Side-chain recognition between a minibinder and a putative endonuclease

The target was a putative endonuclease from Bacteroidota, or possibly one domain of it: MYDVYIIESLQVGDWYKGFTEDYEKRFIQHNNGESTFTSTKRPCKLIFVQVFTSKQLALQQEKKLKHCNRKYLQWLIHQRINLLLDV

The starting design was a helical minibinder of 92 residues: NLEEERREHANKVETKKMLYETHEAMIEKARNKGADITRLEELLAEIKGKYDELKAVVEAGEFDKEKADELEDEIDELYKSFRAEAIRLAQQ

The site combined a target helix, bearing Y23, E24, F27, I28, N31 and N32, with the target's C-terminal loop, where hydrophobic L83, L84, L85 and V87 lay beside acidic D86. Binder helix 1 spanned both parts, meeting the helix through T15, M18, L19 and H23 and the loop through T22, M26, K29, A30 and K33. Binder helix 3 added contacts from Y79, R83, I87 and L89, extending the site to target strand residues D3 and V51.

Nothing was measured in the laboratory: all structures and effects on binding were computed predictions. Each trial was made from the running best, initially the starting design, and compared with it.

Trial 1. The mutation L19M replaced a helix 1 leucine that lay against target E24, F27 and I28. Predicted affinity fell, and leucine was kept. The methionine still reached E24 and F27 but not I28, which suggested that a branched side chain fitted this face of the target helix better than a flexible, linear one.

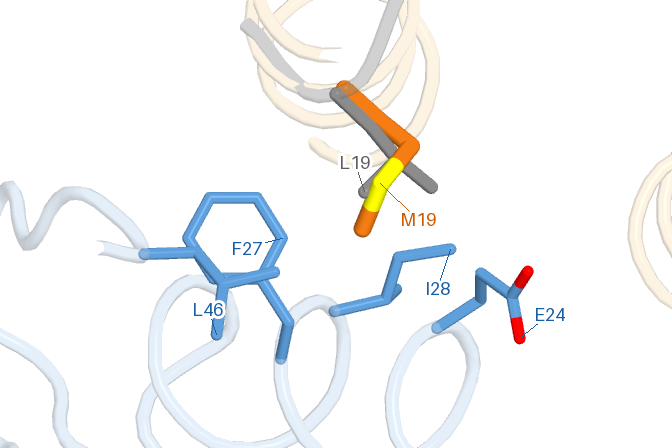
Binder mutation L19M beside target E24, F27, I28 and L46, with the old side chain gray, the new one orange and target residues blue. Dashes in these pictures mark polar contacts in a single prediction; the text follows the consensus of the predictions, so the two can differ.

Trial 2. In helix 3, L89W put tryptophan in place of a leucine that touched target V87. The modelled interaction was about as strong as before, so the mutation was not adopted. Tryptophan also rested on V87, and binder H23 gained a hydrogen bond and packing with target E24. The larger ring had found no new partner, perhaps explaining the lack of benefit.

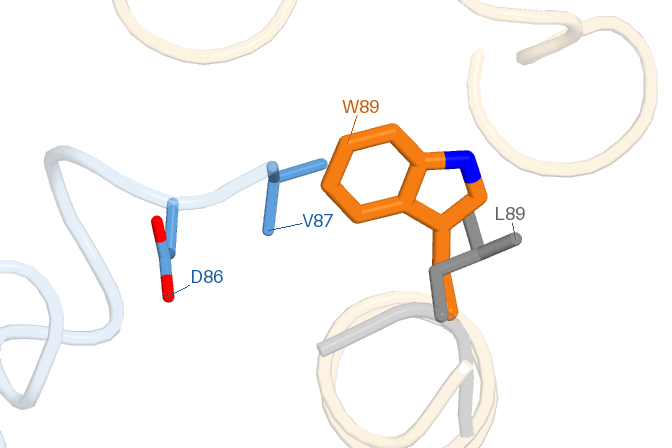
Binder mutation L89W with target D86 and V87.

Trial 3. Binder H23, in helix 1, lay against target Y23 and hydrogen-bonded to it; H23Y exchanged it for tyrosine. The calculation favored this design, which became the running best. The new tyrosine packed against and hydrogen-bonded to both target Y23 and E24. Its longer reach and hydroxyl probably suited this pairing of an aromatic ring and a carboxylate. Other contacts shifted too: binder K16 met target I28, while binder K33 lost its salt bridge to target D86.

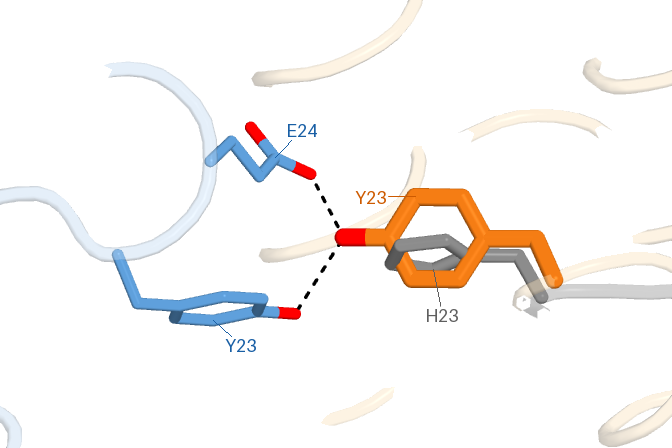
Binder mutation H23Y with target Y23 and E24.

Trial 4. M26F introduced phenylalanine where a helix 1 methionine nestled among target L83, L84 and V87. Predicted affinity fell sharply, and methionine stayed. The variant could not be placed reliably on the target, so its contacts were unknown. A rigid ring may have been unable to follow a loop surface to which methionine could adapt.

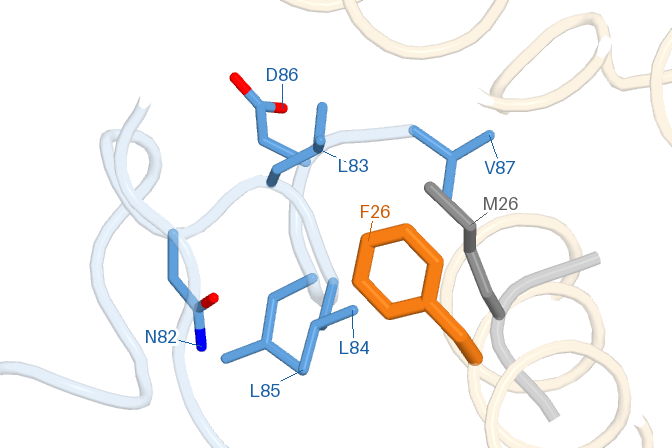
Binder mutation M26F with the target loop from N82 to V87.

Trial 5. A90K lengthened a helix 3 alanine that only grazed target L83 and D86. The calculation showed no clear preference, and the running best was unchanged. The lysine nevertheless formed a salt bridge with target D86, hydrogen-bonded to the backbone of R80, N82 and D86, and lay against R80 and L83. Binder T15 and K16 meanwhile parted from target N32 and I28, respectively. Those losses, or the cost of stripping water from a charge, may have offset the gains.

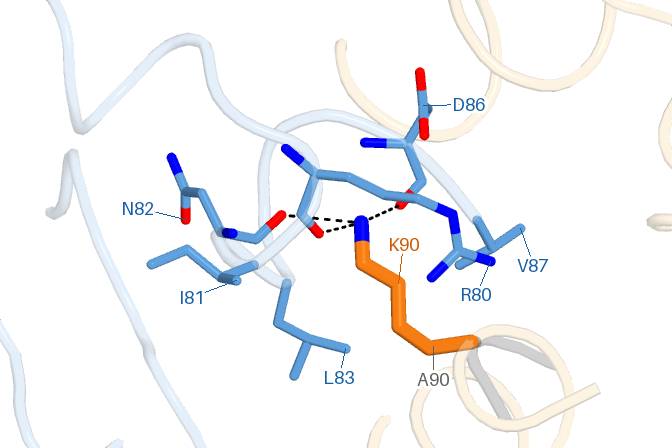
Binder mutation A90K with target R80, N82, L83 and D86.

Trial 6. Y23L and R83Y were made together. Binder Y23 had hydrogen-bonded to target Y23 and E24, while binder R83, in helix 3, touched the same pair and formed a salt bridge with target D3. The combination was strongly disfavored by the calculation and was dropped. No dependable binding arrangement emerged. Removal of either the hydroxyl at position 23 or the charge at position 83 could have been responsible.

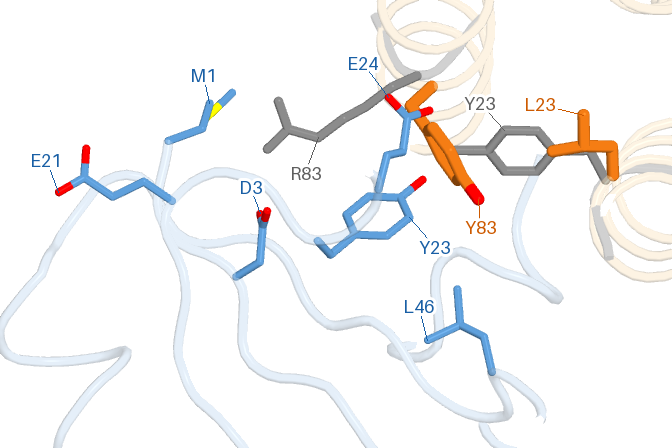
Binder mutations Y23L and R83Y, overlaid on the earlier design's pose, with target D3, Y23 and E24.

Trial 7. L19H placed histidine at the helix 1 position where leucine now contacted target E24 and F27. The modelled interaction became much weaker, and leucine again remained. The geometry of the complex was uncertain, but a polar ring was plausibly a poor cover for F27. Together with L19M, this pointed to a need for both the hydrophobicity and the shape of leucine.

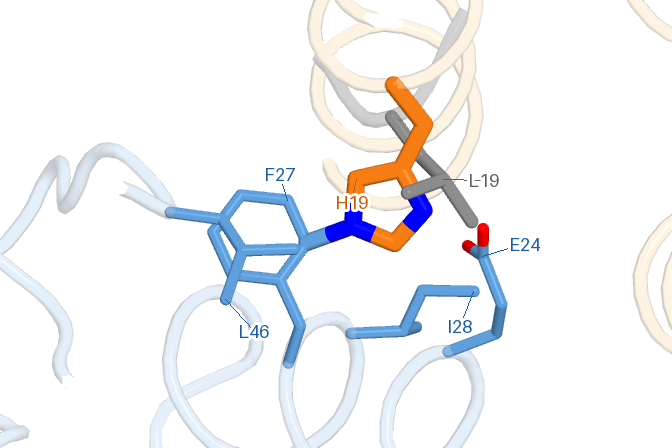
Binder mutation L19H with target E24, F27, I28 and L46.

Trial 8. K16A shortened a helix 1 lysine that leaned on target I28, and R83K replaced the arginine that engaged target D3, Y23 and E24. Predicted affinity dropped steeply; neither mutation was kept. The model gave no trustworthy placement. Retaining a positive charge at binder position 83 was not enough in this variant, although the loss of the K16 side chain might also have caused the decline.

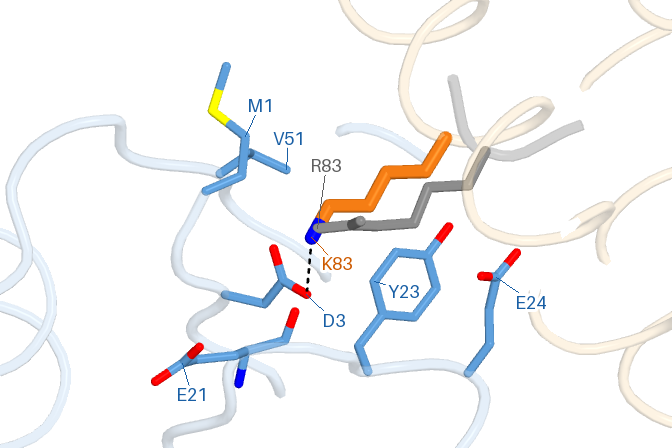
Binder mutation R83K with target D3, E21, Y23 and E24.

Trial 9. A86V enlarged a helix 3 alanine that made only glancing contact with target L83 and V87. The mutation was disfavored by the calculation and set aside. Valine packed against both residues, but binder M26 lost its contact with L83. The added bulk may have disturbed existing packing, and valine is also less suited to a helix than alanine.

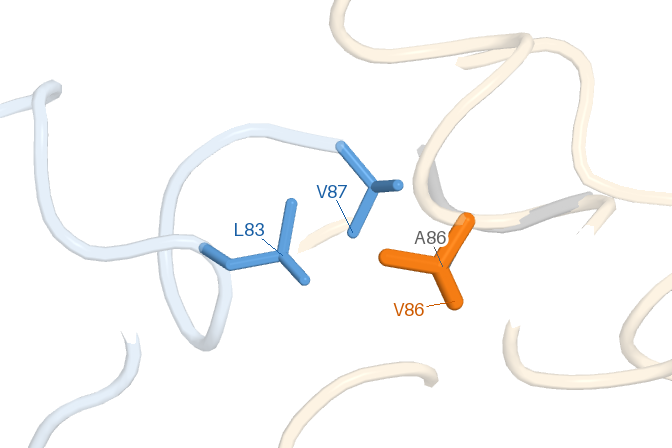
Binder mutation A86V with target L83 and V87.

Trial 10. K12H altered a helix 1 lysine that just brushed target N32. Predicted affinity was essentially unchanged, and lysine was retained. Histidine made equally little contact with N32, as might be expected at the rim of an interface, where side chains remain largely in water.

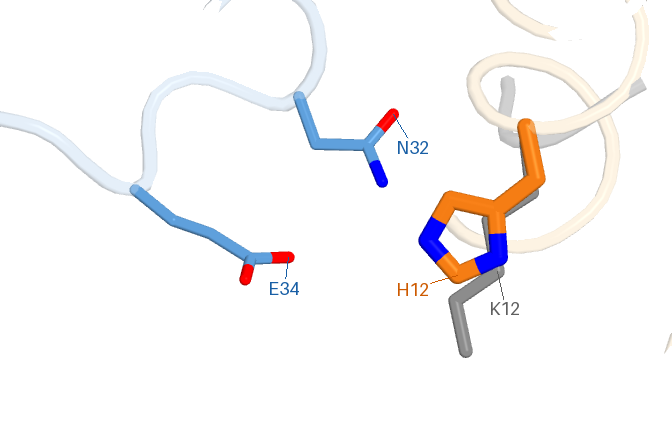
Binder mutation K12H with target N32 and E34.

Trial 11. Binder T22, in helix 1, sat against target L46 and L84, and T22E converted it to glutamate. The calculation strongly disfavored the change, so threonine stayed. No reliable complex was obtained. The likely difficulty was a longer, charged side chain between leucines, which could not compensate a carboxylate for lost hydration.

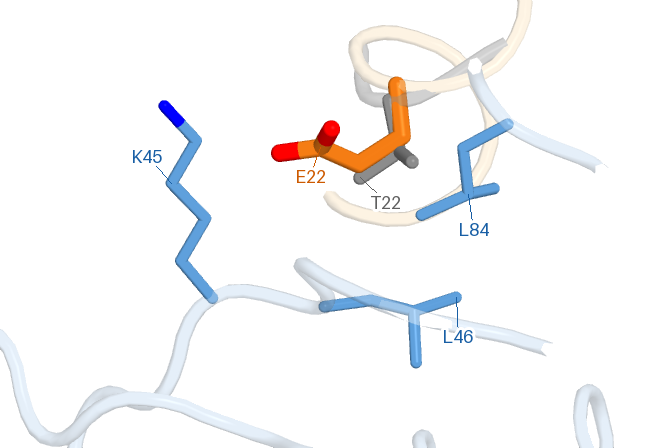
Binder mutation T22E with target K45, L46 and L84.

Trial 12. R83N changed only the helix 3 arginine that paired with target D3 and lay along target Y23 and E24. Predicted affinity fell a long way, and the mutation was rejected. Asparagine touched and hydrogen-bonded to target Y23, but the salt bridge and E24 contact disappeared, as did some helix 1 packing. A short, neutral amide apparently could not stand in for arginine in these acidic surroundings.

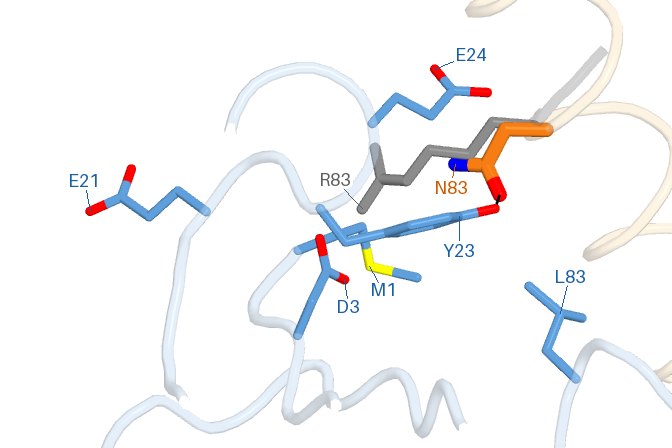
Binder mutation R83N with target D3, E21, Y23 and E24.

Trial 13. R83I substituted isoleucine for the same arginine, the partner of target D3, Y23 and E24. The modelled interaction grew far weaker, leaving arginine in place. Isoleucine held only target Y23, and new contacts elsewhere, including binder Y79 with target E24, did not compensate. With polar and hydrophobic replacements both disfavored, the reach and charge of arginine seemed to matter.

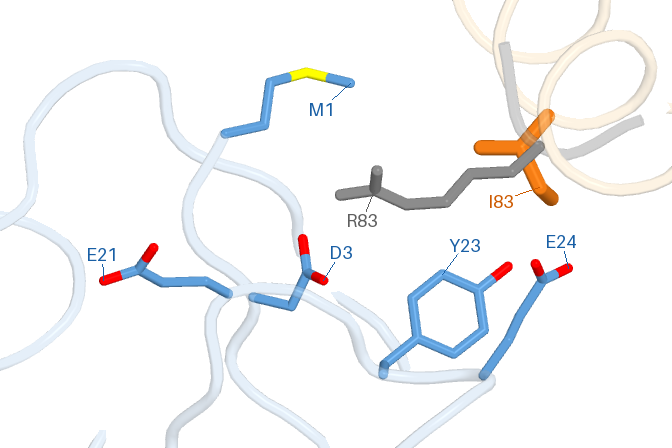
Binder mutation R83I with target M1, D3, Y23 and E24.

Trial 14. K16Y put tyrosine in place of the helix 1 lysine resting on target I28. Predicted affinity rose, and the design carrying H23Y and K16Y became the running best. Tyrosine kept the I28 contact, probably offering it a broader and less mobile nonpolar surface. Among the accompanying shifts, binder T15 traded target N32 for F27, binder K12 met target N32, and binder K80 gained a backbone hydrogen bond to target E24.

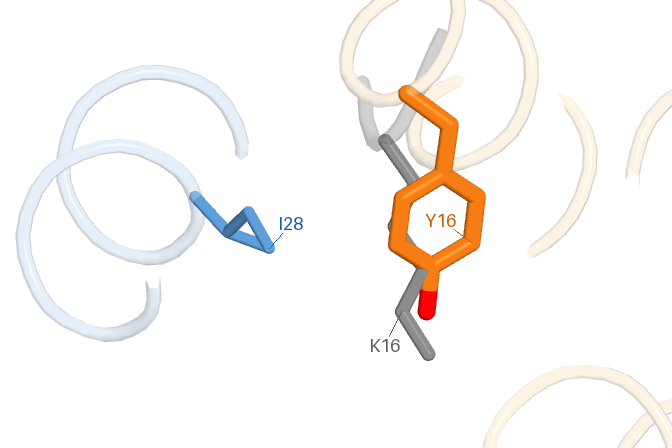
Binder mutation K16Y with target I28.

Trial 15. K33Y replaced a helix 1 lysine that, in this running best, again formed a salt bridge with target D86. The calculation rated the two designs about equally, and lysine stayed. Tyrosine gave up the bridge and merely skimmed target L85. This ion pair had come and gone between designs and probably contributed little.

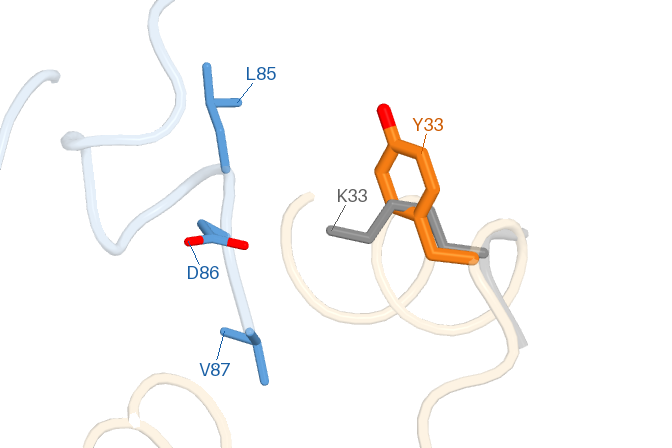
Binder mutation K33Y with target L85, D86 and V87.

Trial 16. R39E reversed the charge of a helix 2 residue with no persistent target contact, while A90K replaced the helix 3 alanine that lightly touched target L83, D86 and V87. The modelled interaction got stronger, and both mutations entered the running best. Binder E39 likewise made no lasting contact. Binder K90 formed a salt bridge with target D86, hydrogen-bonded to the backbone of R80, N82 and D86, and packed against R80 and L83; binder R83 gained a salt bridge to target D22. Because A90K alone had been neutral before K16Y was present, and R39E was never tried alone, the gain could not be assigned to either mutation.

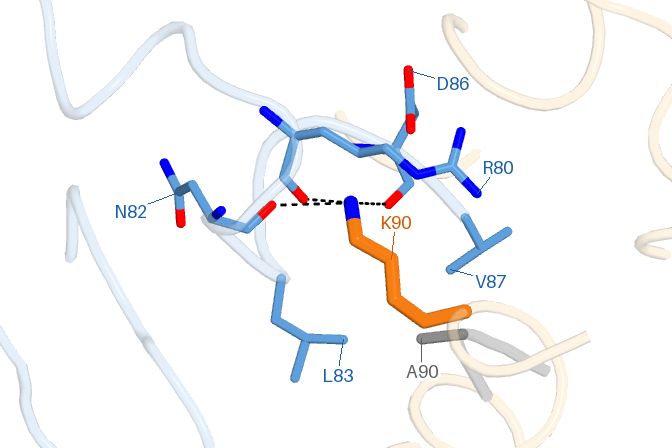
Binder mutation A90K with target R80, N82, L83, D86 and V87.

Trial 17. I37F changed an isoleucine in a binder loop that scarcely reached target V87. Predicted affinity declined, and isoleucine was kept. Phenylalanine settled against V87, but binder L89 lost its own contact with that residue. The ring may simply have displaced a better-placed neighbor.

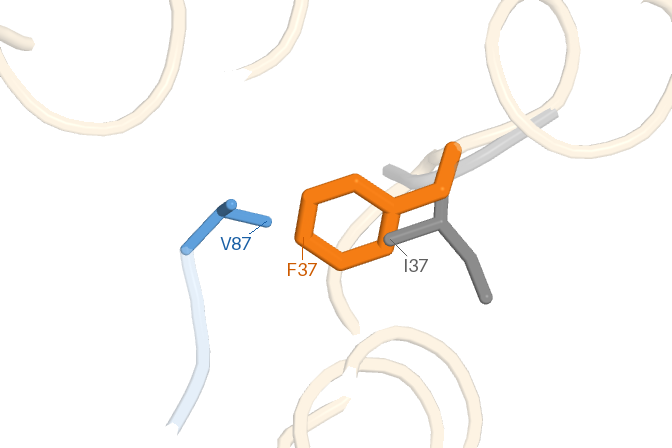
Binder mutation I37F with target V87.

Trial 18. A86F introduced phenylalanine at the helix 3 alanine lying just within reach of target L83 and V87. The mutation was heavily disfavored by the calculation and was not retained. The ring contacted both residues, but binder I87 left target V51 and L83 for M1, and binder M26 lost target D86. The penalty had grown from valine to phenylalanine, suggesting that bulk here pushed the surrounding interface out of place.

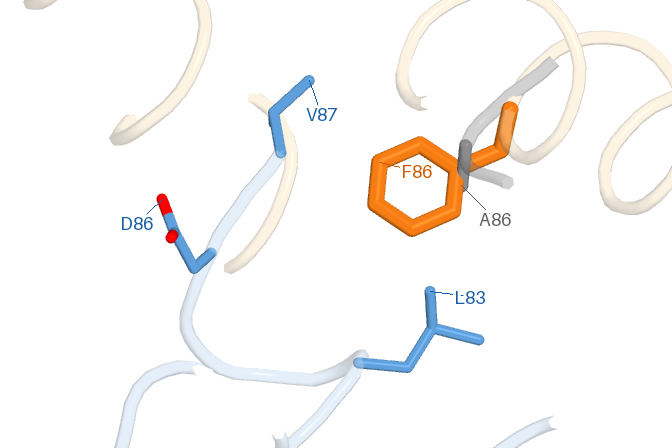
Binder mutation A86F with target L83, D86 and V87.

The best design overall came from trial 16 and carried H23Y, K16Y, R39E and A90K: NLEEERREHANKVETYKMLYETYEAMIEKARNKGADITELEELLAEIKGKYDELKAVVEAGEFDKEKADELEDEIDELYKSFRAEAIRLKQQ

Its predicted affinity was far above that of the starting design, and its interface was modelled with confidence.

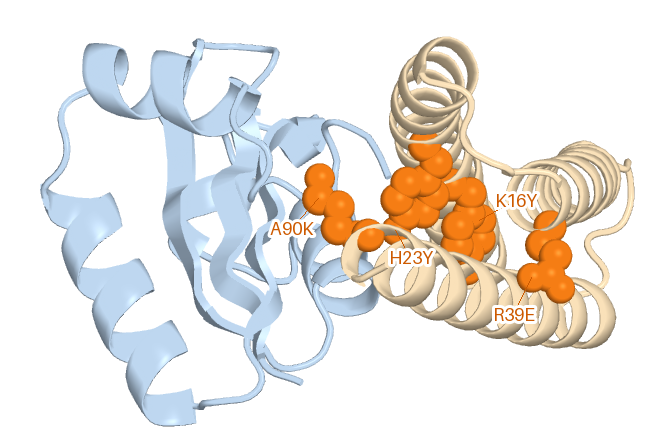
The whole final complex, with the target pale blue, the binder pale orange and the side chains that differ from the start as orange spheres.

Against the target helix, the predictions favored nonpolar packing beside well-placed polar groups. On the binder, this meant leucine at 19 against target F27, tyrosine at 16 over target I28, and tyrosine at 23 hydrogen-bonding to target Y23 and E24. Arginine was preferred at binder position 83, where it paired with target D3 in earlier designs and D22 in the final one. Against the target's C-terminal loop, they favored a small, uncharged threonine at binder position 22, a flexible methionine at 26 and alanine at 86. Lysine at 90 engaged the loop backbone and target D86, though a predicted gain appeared only alongside R39E in a design already carrying K16Y.

The predictions argued against glutamate at binder position 22, methionine or histidine at 19, phenylalanine at 26 or 37, extra bulk at 86, and loss of the arginine at 83. Binder positions 12, 33 and 89 tolerated the one substitution tried at each. Around the target loop, preserving the existing fit was favored over adding larger hydrophobic side chains, whose new contacts often came at a neighbor's expense.